# Reading an antibody interface, swap by swap

The starting design is an antibody Fv modelled against a DUF1488 domain-containing protein from an Alphaproteobacteria bacterium.

Target: MPLTGTGGIGLPNDRRRAIGFWMTNKTRPIEPVRVFVTYEALWQLDPTHPQDVPAAIGIFDANRTKIEAAASKKFDAEGHDEGTYDGRSILIVRSQDIP

Starting design: VH: EVQLVESGGGLVQPGGSLRLSCAASGFTISKYFMHWVRQAPGKGLEWVARIDPGDGDTRYADSVKGRFTISADTSKNTAYLQMNSLRAEDTAVYYCARGLDEFQDSGNFFGYWGQGTLVTVSS VL: DIQMTQSPSSLSASVGDRVTITCRASQDIRVNKKNLLAWYQQKPGKAPKLLIYWADTLQSGVPSRFSGSGSGTDFTLTISSLQPEDFATYYCQQGYYGPLTFGQGTKVEIK

The two are predicted to dock like this:
């Protein structure tokens, strides 16, 4: 698995409309990757389809393992997305990326 | 060795503006969440705003949204709070605070605080 | 918004007393079984000082007589043997979701 979780908290990022969290690229050199899972992707994981940020945070926490697996699979297949966060590569996880 | 020094407080009339500065030393502000927290005389603590230096994302308390703007200038290692349309209820000591660590997992815990700067809004 | 309610609002105690302050969050503030709760001490005319984060982790340089406990919505700060320098106001604070919020404070006074 090219990306592994850090166990860190997911934090809302309003510019990106996503929950941001760190994962680690374990290939040498070891580097952090900022993962952004979109609010829309999170809301769609709950059958009630909530629309608020507190719900997105709760859904992320409840589905973290699944989201991290999807992120690692996407990274392995496609690499990182364009742009940076704190000078580090980013990866955007959308509804279609989560099985 | 971590220090935060606020400045720019003072007396201002309602509707006025002030810009507060938070000069940082002993660390690079671009690596930490930076916060403003205020305390009205004789009252408790109220979080005001945060900037994420990773991409400039900001969040605000509802009481100041649309009137206050948090920013950072990494070349000066300084955070700012631009306060517009000031009201009497904005009277407080304003503290700047740094998140506890660089990885942002503890970025919403206030590990280091400045001494505060007093803003008085009175007619 | 997550409301943080402290109890009591104030208390009087003597040096050597065991002091307990409670904090209740209006919703669960856990992430991956870790509680996004901090405790601060503030003396008059001074900035707050972080005592405890993650509900039970002591900040570096804080005396071991301070401890935190609780989970989910209910949290406790305990001072096992009150010292003269501990007379202050104490605040809990949730770090789970913005707006970040503090409890209203608990003033610990000399009896």
């Amino acid at each position: 698995m090219p990306l592994t979780g850090t166990g860190g908290i997911g934090l809302p990022n309003d510019r990106r409309r996503a929950i941001g969290f760190w994962m680690t690229n374990k290939t040498r050199p070891i580097e952090p990757v900022r993962v952004f899972v979109t609010y829309e992707a999170l809301w769609q994981l709950d059958p009630t389809h909530p629309q608020d940020v507190p719900a997105a945070i709760g859904i992320f926490d409840a589905n973290r393992t699944k989201i991290e697996a999807a992120a690692s699979k996407k990274f392995d297949a496609e690499g990182h997305d364009e742009g940076t966060y704190d000078g580090r590569s980013i990866l955007i996880v959308r509804s279609q990326d989560i099985p | 060795e971590v220090q935060l020094v606020e400045s720019g407080g003072g007396l201002v009339q309602p509707g006025g503006s002030l810009r507060l500065s938070c000069a940082a030393s002993g660390f690079t502000i671009s690596k930490y969440f930076m916060h403003w927290v205020r305390q009205a005389p004789g009252k408790g603590l109220e979080w005001v705003a945060r900037i994420d230096p990773g991409d400039g994302d900001t969040r605000y308390a509802d009481s100041v949204k649309g009137r206050f703007t948090i920013s950072a200038d990494t070349s000066k290692n300084t955070a700012y709070l631009q306060m517009n349309s000031l009201r009497a209820e904005d009277t407080a000591v304003y503290y700047c605070a740094r998140g506890l660590d660089e990885f942002q997992d503890s970025g919403n815990f206030f590990g280091y605080w400045g001494q505060g700067t007093l803003v008085t809004v009175s007619s | 918004d997550i409301q943080m309610t402290q109890s009591p609002s104030s208390l009087s105690a003597s040096v050597g007393d065991r002091v307990t302050i409670t904090c209740r969050a209006s919703q669960d503030i856990r992430v991956n079984k870790k509680n996004l709760l901090a405790w601060y001490q503030q003396k008059p005319g001074k900035a707050p000082k972080l005592l405890i984060y993650w509900a039970d982790t002591l900040q570096s340089g804080v005396p071991s007589r301070f401890s935190g406990s609780g989970s989910g919505t209910d949290f406790t700060l305990t001072i096992s043997s009150l010292q003269p320098e501990d007379f202050a106001t104490y605040y809990c604070q949730q770090g789970y979701y913005g707006p970040l919020t503090f409890g209203q404070g608990t003033k610990v006074e000399i009896k």

Binder residues carry H: (heavy) or L: (light), and target residues have no prefix. Numbering is sequential along each chain. All structures and outcomes here are computed predictions, not laboratory measurements.

CDR-H2 lies against target N13 through R16 and Y85, while H:K31 in CDR-H1 pairs with D86. CDR-H3 reaches G8, I9 and W22. The light chain covers I9, P12 and the helical residues V53, P54 and I57.

Each candidate is compared with the working design, the best so far.

## H:F103->L + L:V31->I

The backbone of H:F103 hydrogen-bonds to W22, and L:V31 packs against I9. The prediction is that these swaps strengthen binding.

H:L103 has no steady contact and L:W54 leaves I9, but L:I31 spans I9 and I57. Its extra carbon may help, though neither swap is tested alone. Both carry forward.

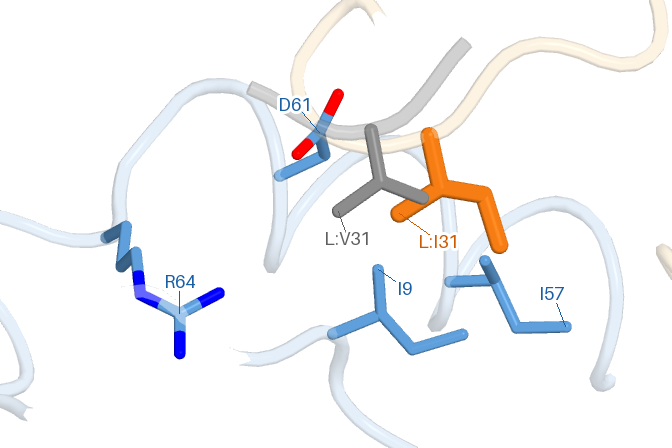
L:V31->I near I9, I57, D61 and R64, with the old side chain gray, the new orange and target residues blue. These views use one predicted model apiece and draw its polar contacts as dashes; only those that persist from model to model count as bonds in the text.

## H:T58->I + H:E102->D

Neither H:T58 in CDR-H2 nor H:E102 in CDR-H3 touches the target consistently. This candidate is predicted to bind better than the working design.

The replacements make no steady contact either. Elsewhere, H:D55 packs against R16, and L:N32 and L:W54 against I9, suggesting an indirect effect on loop shape. Both swaps stay.

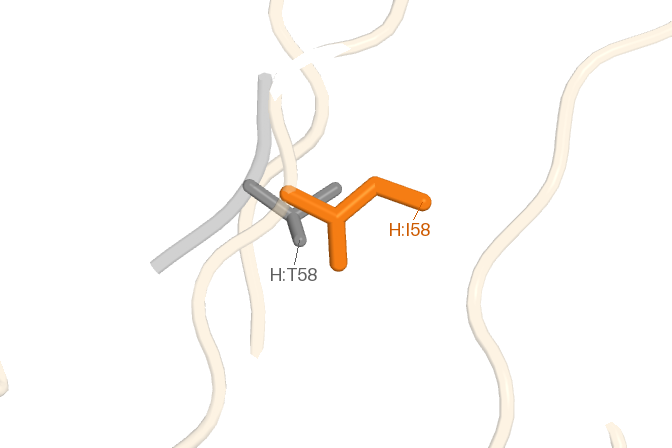
H:T58->I, with no target residue close enough to draw.

## H:D55->K + L:Y96->M

H:D55 hydrogen-bonds to N13 and R15, salt-bridges R16 and packs against R16 and Y85. L:Y96, in CDR-L3, rests on P54 and I57. The computed verdict is much poorer binding.

No reliable pose emerges. Lysine beside two target arginines is plausibly repelled, though the lost tyrosine may also matter. The candidate is dropped.

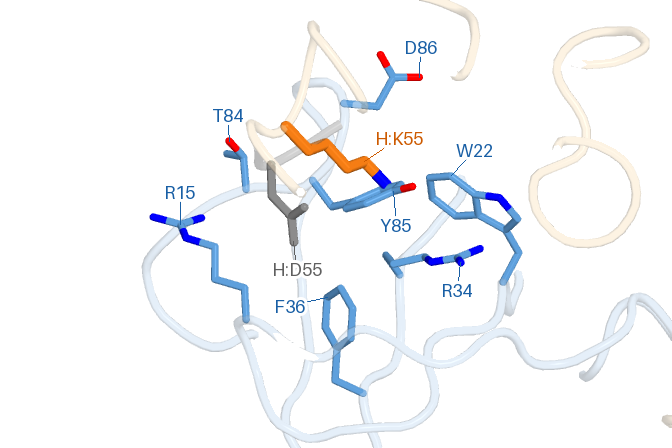
H:D55->K overlaid on the working design's pose, near R15, Y85 and D86.

## H:Q104->R

H:Q104, in CDR-H3, only grazes L11. Predicted binding after this swap: improved.

H:R104 forms a salt bridge with D86, the likely source of the gain. L:N32 adds hydrogen bonds to G10, D61 and R64, while H:G54 and H:D105 lose theirs to D86 and I9, respectively. The arginine is kept.

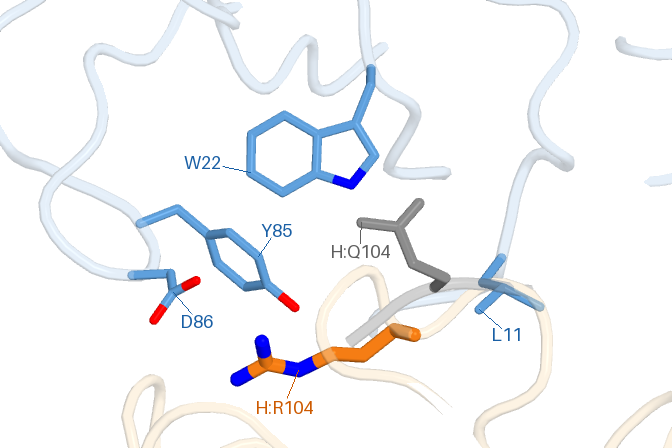
H:Q104->R near L11, W22, Y85 and D86.

## H:D52->R + H:D55->F

H:D52 hydrogen-bonds to Y85 and packs against it. H:D55 now salt-bridges both R15 and R16. Under these swaps, expected affinity falls sharply.

The complex cannot be placed with confidence. Two bulky, nonacidic side chains probably fit this tight, arginine-lined site badly. Neither is kept.

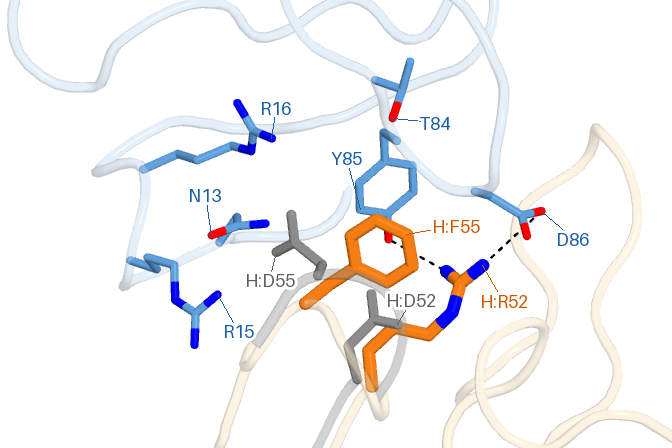
H:D52->R + H:D55->F near N13, R15, R16 and Y85.

## H:D57->T

H:D57 packs against N13 and R15 and hydrogen-bonds to the backbone of D14 and R15. The modelling suggests that threonine greatly weakens binding.

H:T57 merely brushes N13 and R15, and H:D55 loses its R15 salt bridge. A carboxylate seems necessary to grip this loop's backbone NH groups. Aspartate stays.

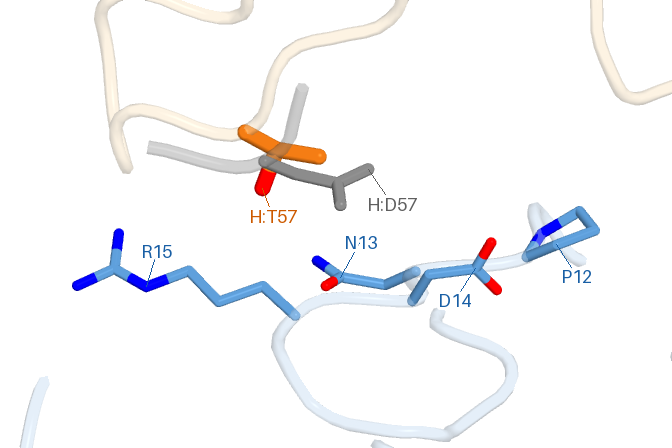
H:D57->T near P12, N13, D14 and R15.

## L:Y97->N

L:Y97 lies across P12, D14, V53 and P54, hydrogen-bonding to D14. This candidate is modelled as a worse binder than the working design.

L:N97 contacts only I57. It probably lacks the ring's broad surface and the hydroxyl's reach, and is discarded.

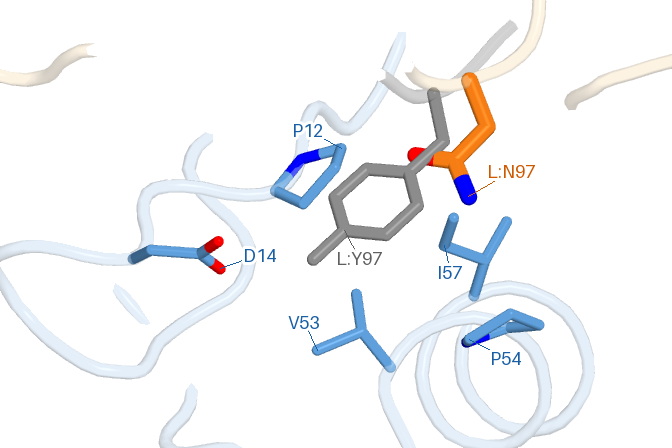
L:Y97->N near P12, D14, V53, P54 and I57.

## H:D52->G + H:D55->N

H:D52 holds Y85, while H:D55 engages N13, R15, R16 and Y85. The computed result is far poorer binding.

No dependable pose is found. Glycine removes a side chain, and asparagine keeps aspartate's size without its charge, so avoiding bulk is apparently insufficient. Both aspartates remain.

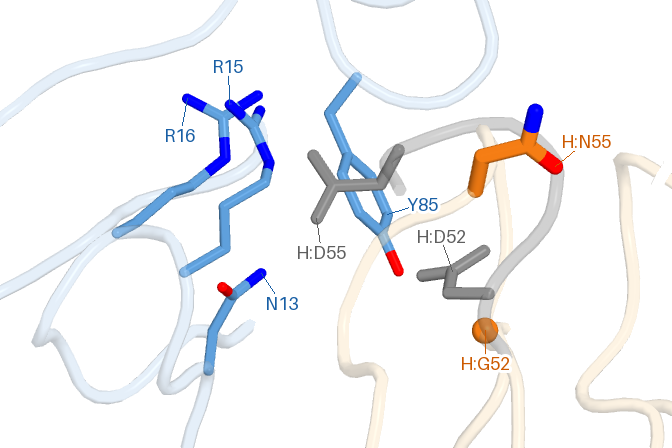
H:D52->G + H:D55->N overlaid on the working design's pose, near N13, R15, R16 and Y85.

## L:Y96->F + L:Y97->L

L:Y96 rests on I57, and L:Y97 covers P12, D14, V53 and P54. Predicted binding after these swaps: reduced.

L:F96 retains I57, but L:L97 keeps only P54. That points tentatively to L:97, where hydrophobicity alone seems inadequate. Both tyrosines stay.

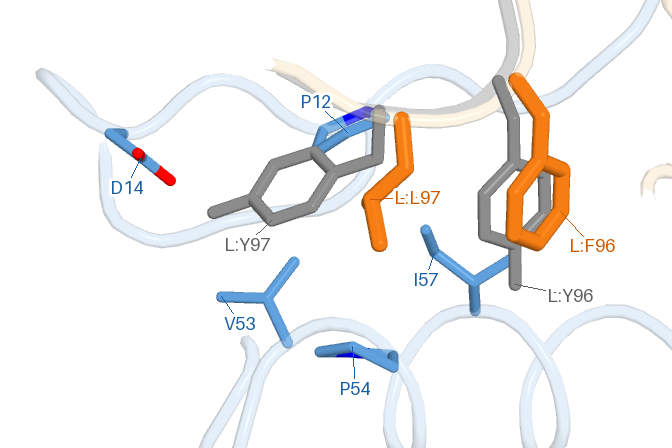
L:Y96->F + L:Y97->L near P12, D14, V53, P54 and I57.

## H:L100->I

H:L100, in CDR-H3, has no lasting target contact. Under this swap, expected affinity hardly moves.

Isoleucine makes none either, consistent with a conservative change outside the contact surface. The working design keeps leucine.

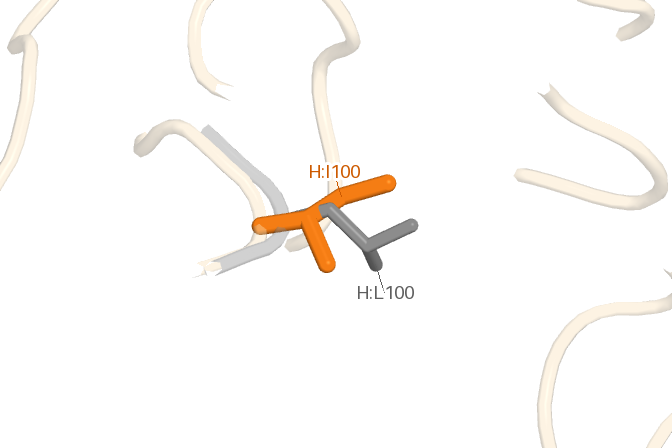
H:L100->I, with no target residue within drawing range.

## H:D52->W + H:D105->Q

H:D52 bonds to Y85, and H:D105 packs against G8 and I9. The prediction is that this pair weakens binding severely.

H:Q105 keeps I9 and hydrogen-bonds to its backbone. H:W52 loses Y85 and just grazes D86, while H:F33 and H:D57 shed contacts. The large indole may dislodge CDR-H2. Both swaps are dropped.

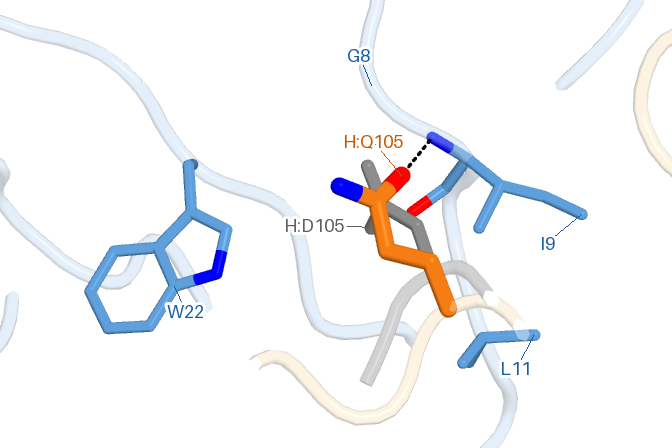
H:D105->Q near G8, I9, L11 and W22.

## H:K31->Y + H:D55->E

H:K31 salt-bridges D86, and H:D55 pairs with R15 and R16. This candidate is predicted to bind far worse than the working design.

H:Y31 only packs against D86, but H:E55 preserves all of aspartate's interactions. The contacts do not readily explain so large a drop, although added length or bulk could cause strain. Neither swap advances.

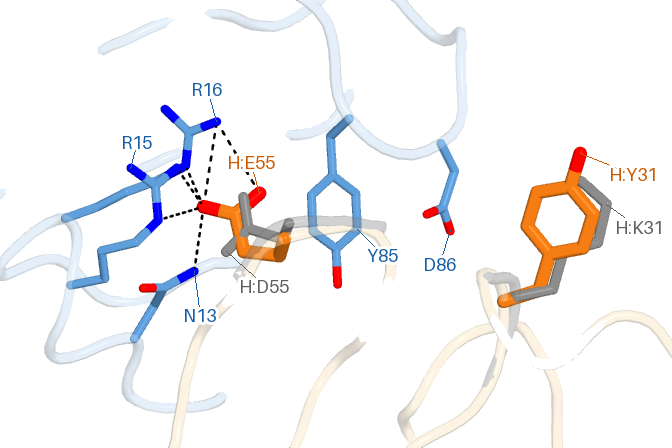
H:K31->Y + H:D55->E near N13, R15, R16, Y85 and D86.

## H:D52->W + L:I31->M

H:D52 sits against Y85, and L:I31 spans I9 and I57. The modelled outcome is much poorer binding.

The pose becomes too uncertain to read. Tryptophan at H:52 is shared with an earlier large loss, making it the likelier cause. The candidate is set aside.

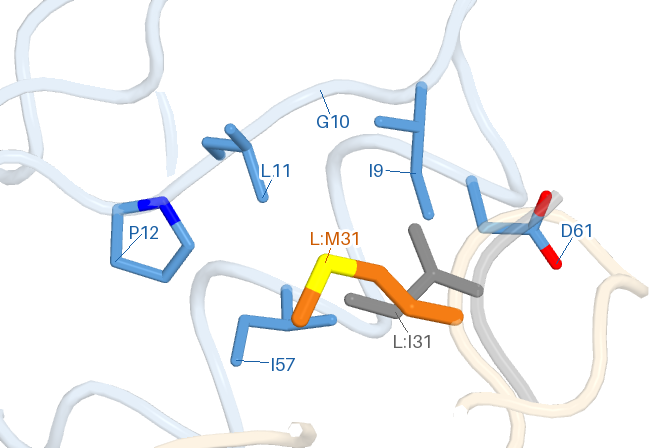
L:I31->M near I9, G10, L11, P12, I57 and D61.

## L:Y97->R

L:Y97 covers P12, V53 and P54 and bonds to acidic D14. Predicted binding after this swap: greatly reduced.

L:R97 touches only P54 and forms no salt bridge with D14. Like asparagine and leucine, it apparently cannot replace a flat ring with a polar tip. Tyrosine stays.

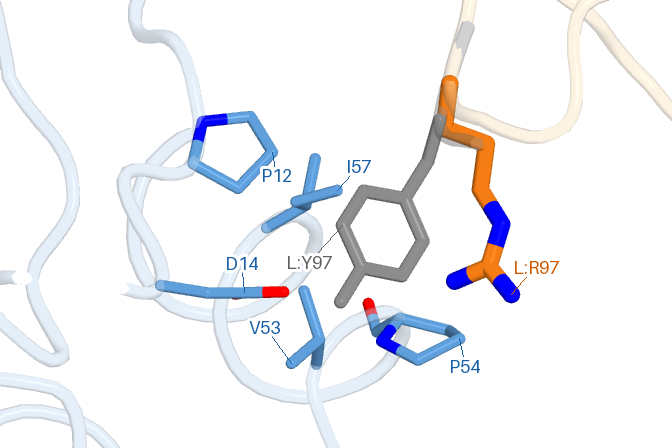
L:Y97->R near P12, D14, V53, P54 and I57.

## H:K31->T + L:L36->M

H:K31 pairs with D86, and L:L36, in CDR-L1, packs against I9. Under these swaps, expected affinity rises.

H:T31 packs against D86, and L:M36 skims L11. L:K34 gains I9, H:D105 regains its bond there, and L:N32 trades I9 and D61 for F60. Lysine may be dispensable because H:R104 already pairs with D86, but credit cannot be divided. Both swaps carry forward.

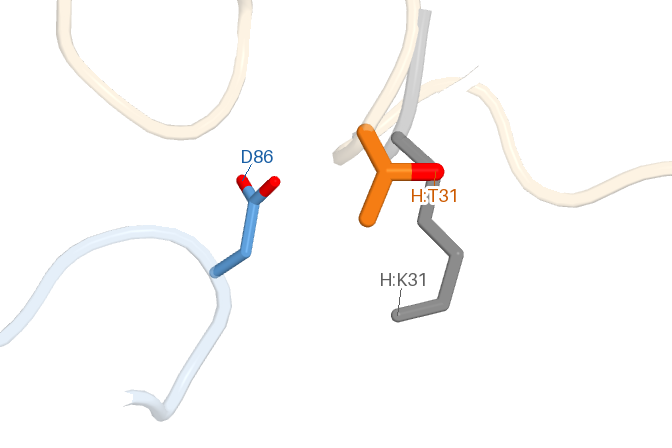
H:K31->T beside D86.

## H:D105->E + L:I31->T

H:D105 packs against G8 and I9 and bonds to the I9 backbone. L:I31 contacts I9 and I57. The modelling suggests that binding is essentially unchanged.

H:E105 keeps the packing without the bond, and L:T31 makes only glancing contacts. This region appears fairly tolerant, though the effects could offset each other. The working design stands.

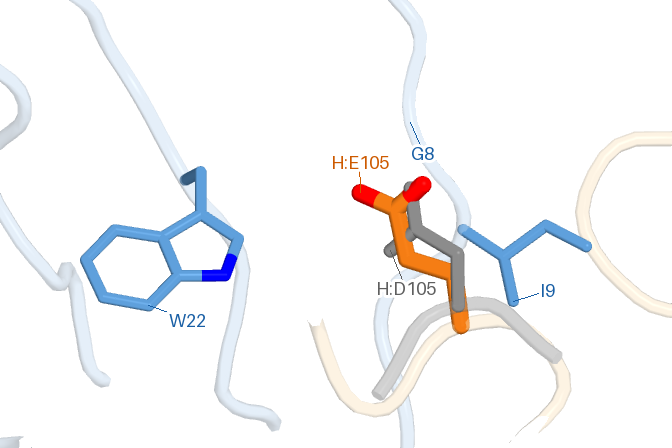
H:D105->E near G8, I9 and W22.

## The resulting design

The best design overall carries H:K31->T + H:T58->I + H:E102->D + H:F103->L + H:Q104->R + L:V31->I + L:L36->M. It is predicted to bind far better than the start, with a confidently modelled interface.

Final design: VH: EVQLVESGGGLVQPGGSLRLSCAASGFTISTYFMHWVRQAPGKGLEWVARIDPGDGDIRYADSVKGRFTISADTSKNTAYLQMNSLRAEDTAVYYCARGLDDLRDSGNFFGYWGQGTLVTVSS VL: DIQMTQSPSSLSASVGDRVTITCRASQDIRINKKNMLAWYQQKPGKAPKLLIYWADTLQSGVPSRFSGSGSGTDFTLTISSLQPEDFATYYCQQGYYGPLTFGQGTKVEIK

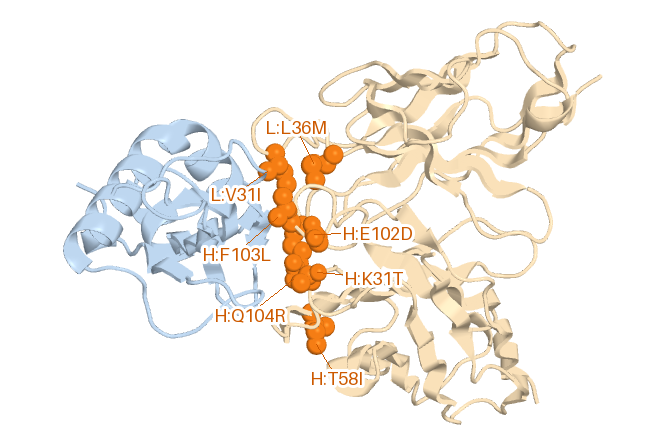
The whole final complex, with the target pale blue, the binder pale orange and changed side chains as orange spheres.

## What this target wants

The predictions favor short acidic side chains in CDR-H2: H:D52 against Y85, H:D55 against R15 and R16, and H:D57 along the backbone of D14 and R15. Only H:57 is tested alone, but every candidate altering any of these three fares far worse. Nearby, H:R59 pairs with D14 and is never varied.

They also favor arginine at H:104 to meet D86, and tyrosine at L:97 to cover P12, V53 and P54 while bonding to D14. An aromatic ring at L:96 and isoleucine at L:31 suit the hydrophobic surface of I57 and I9, on weaker evidence.

The changes to avoid are added bulk or lost negative charge at the three CDR-H2 aspartates, and loss of the L:97 ring. Conservative swaps at H:100 and around I9 appear to have more room.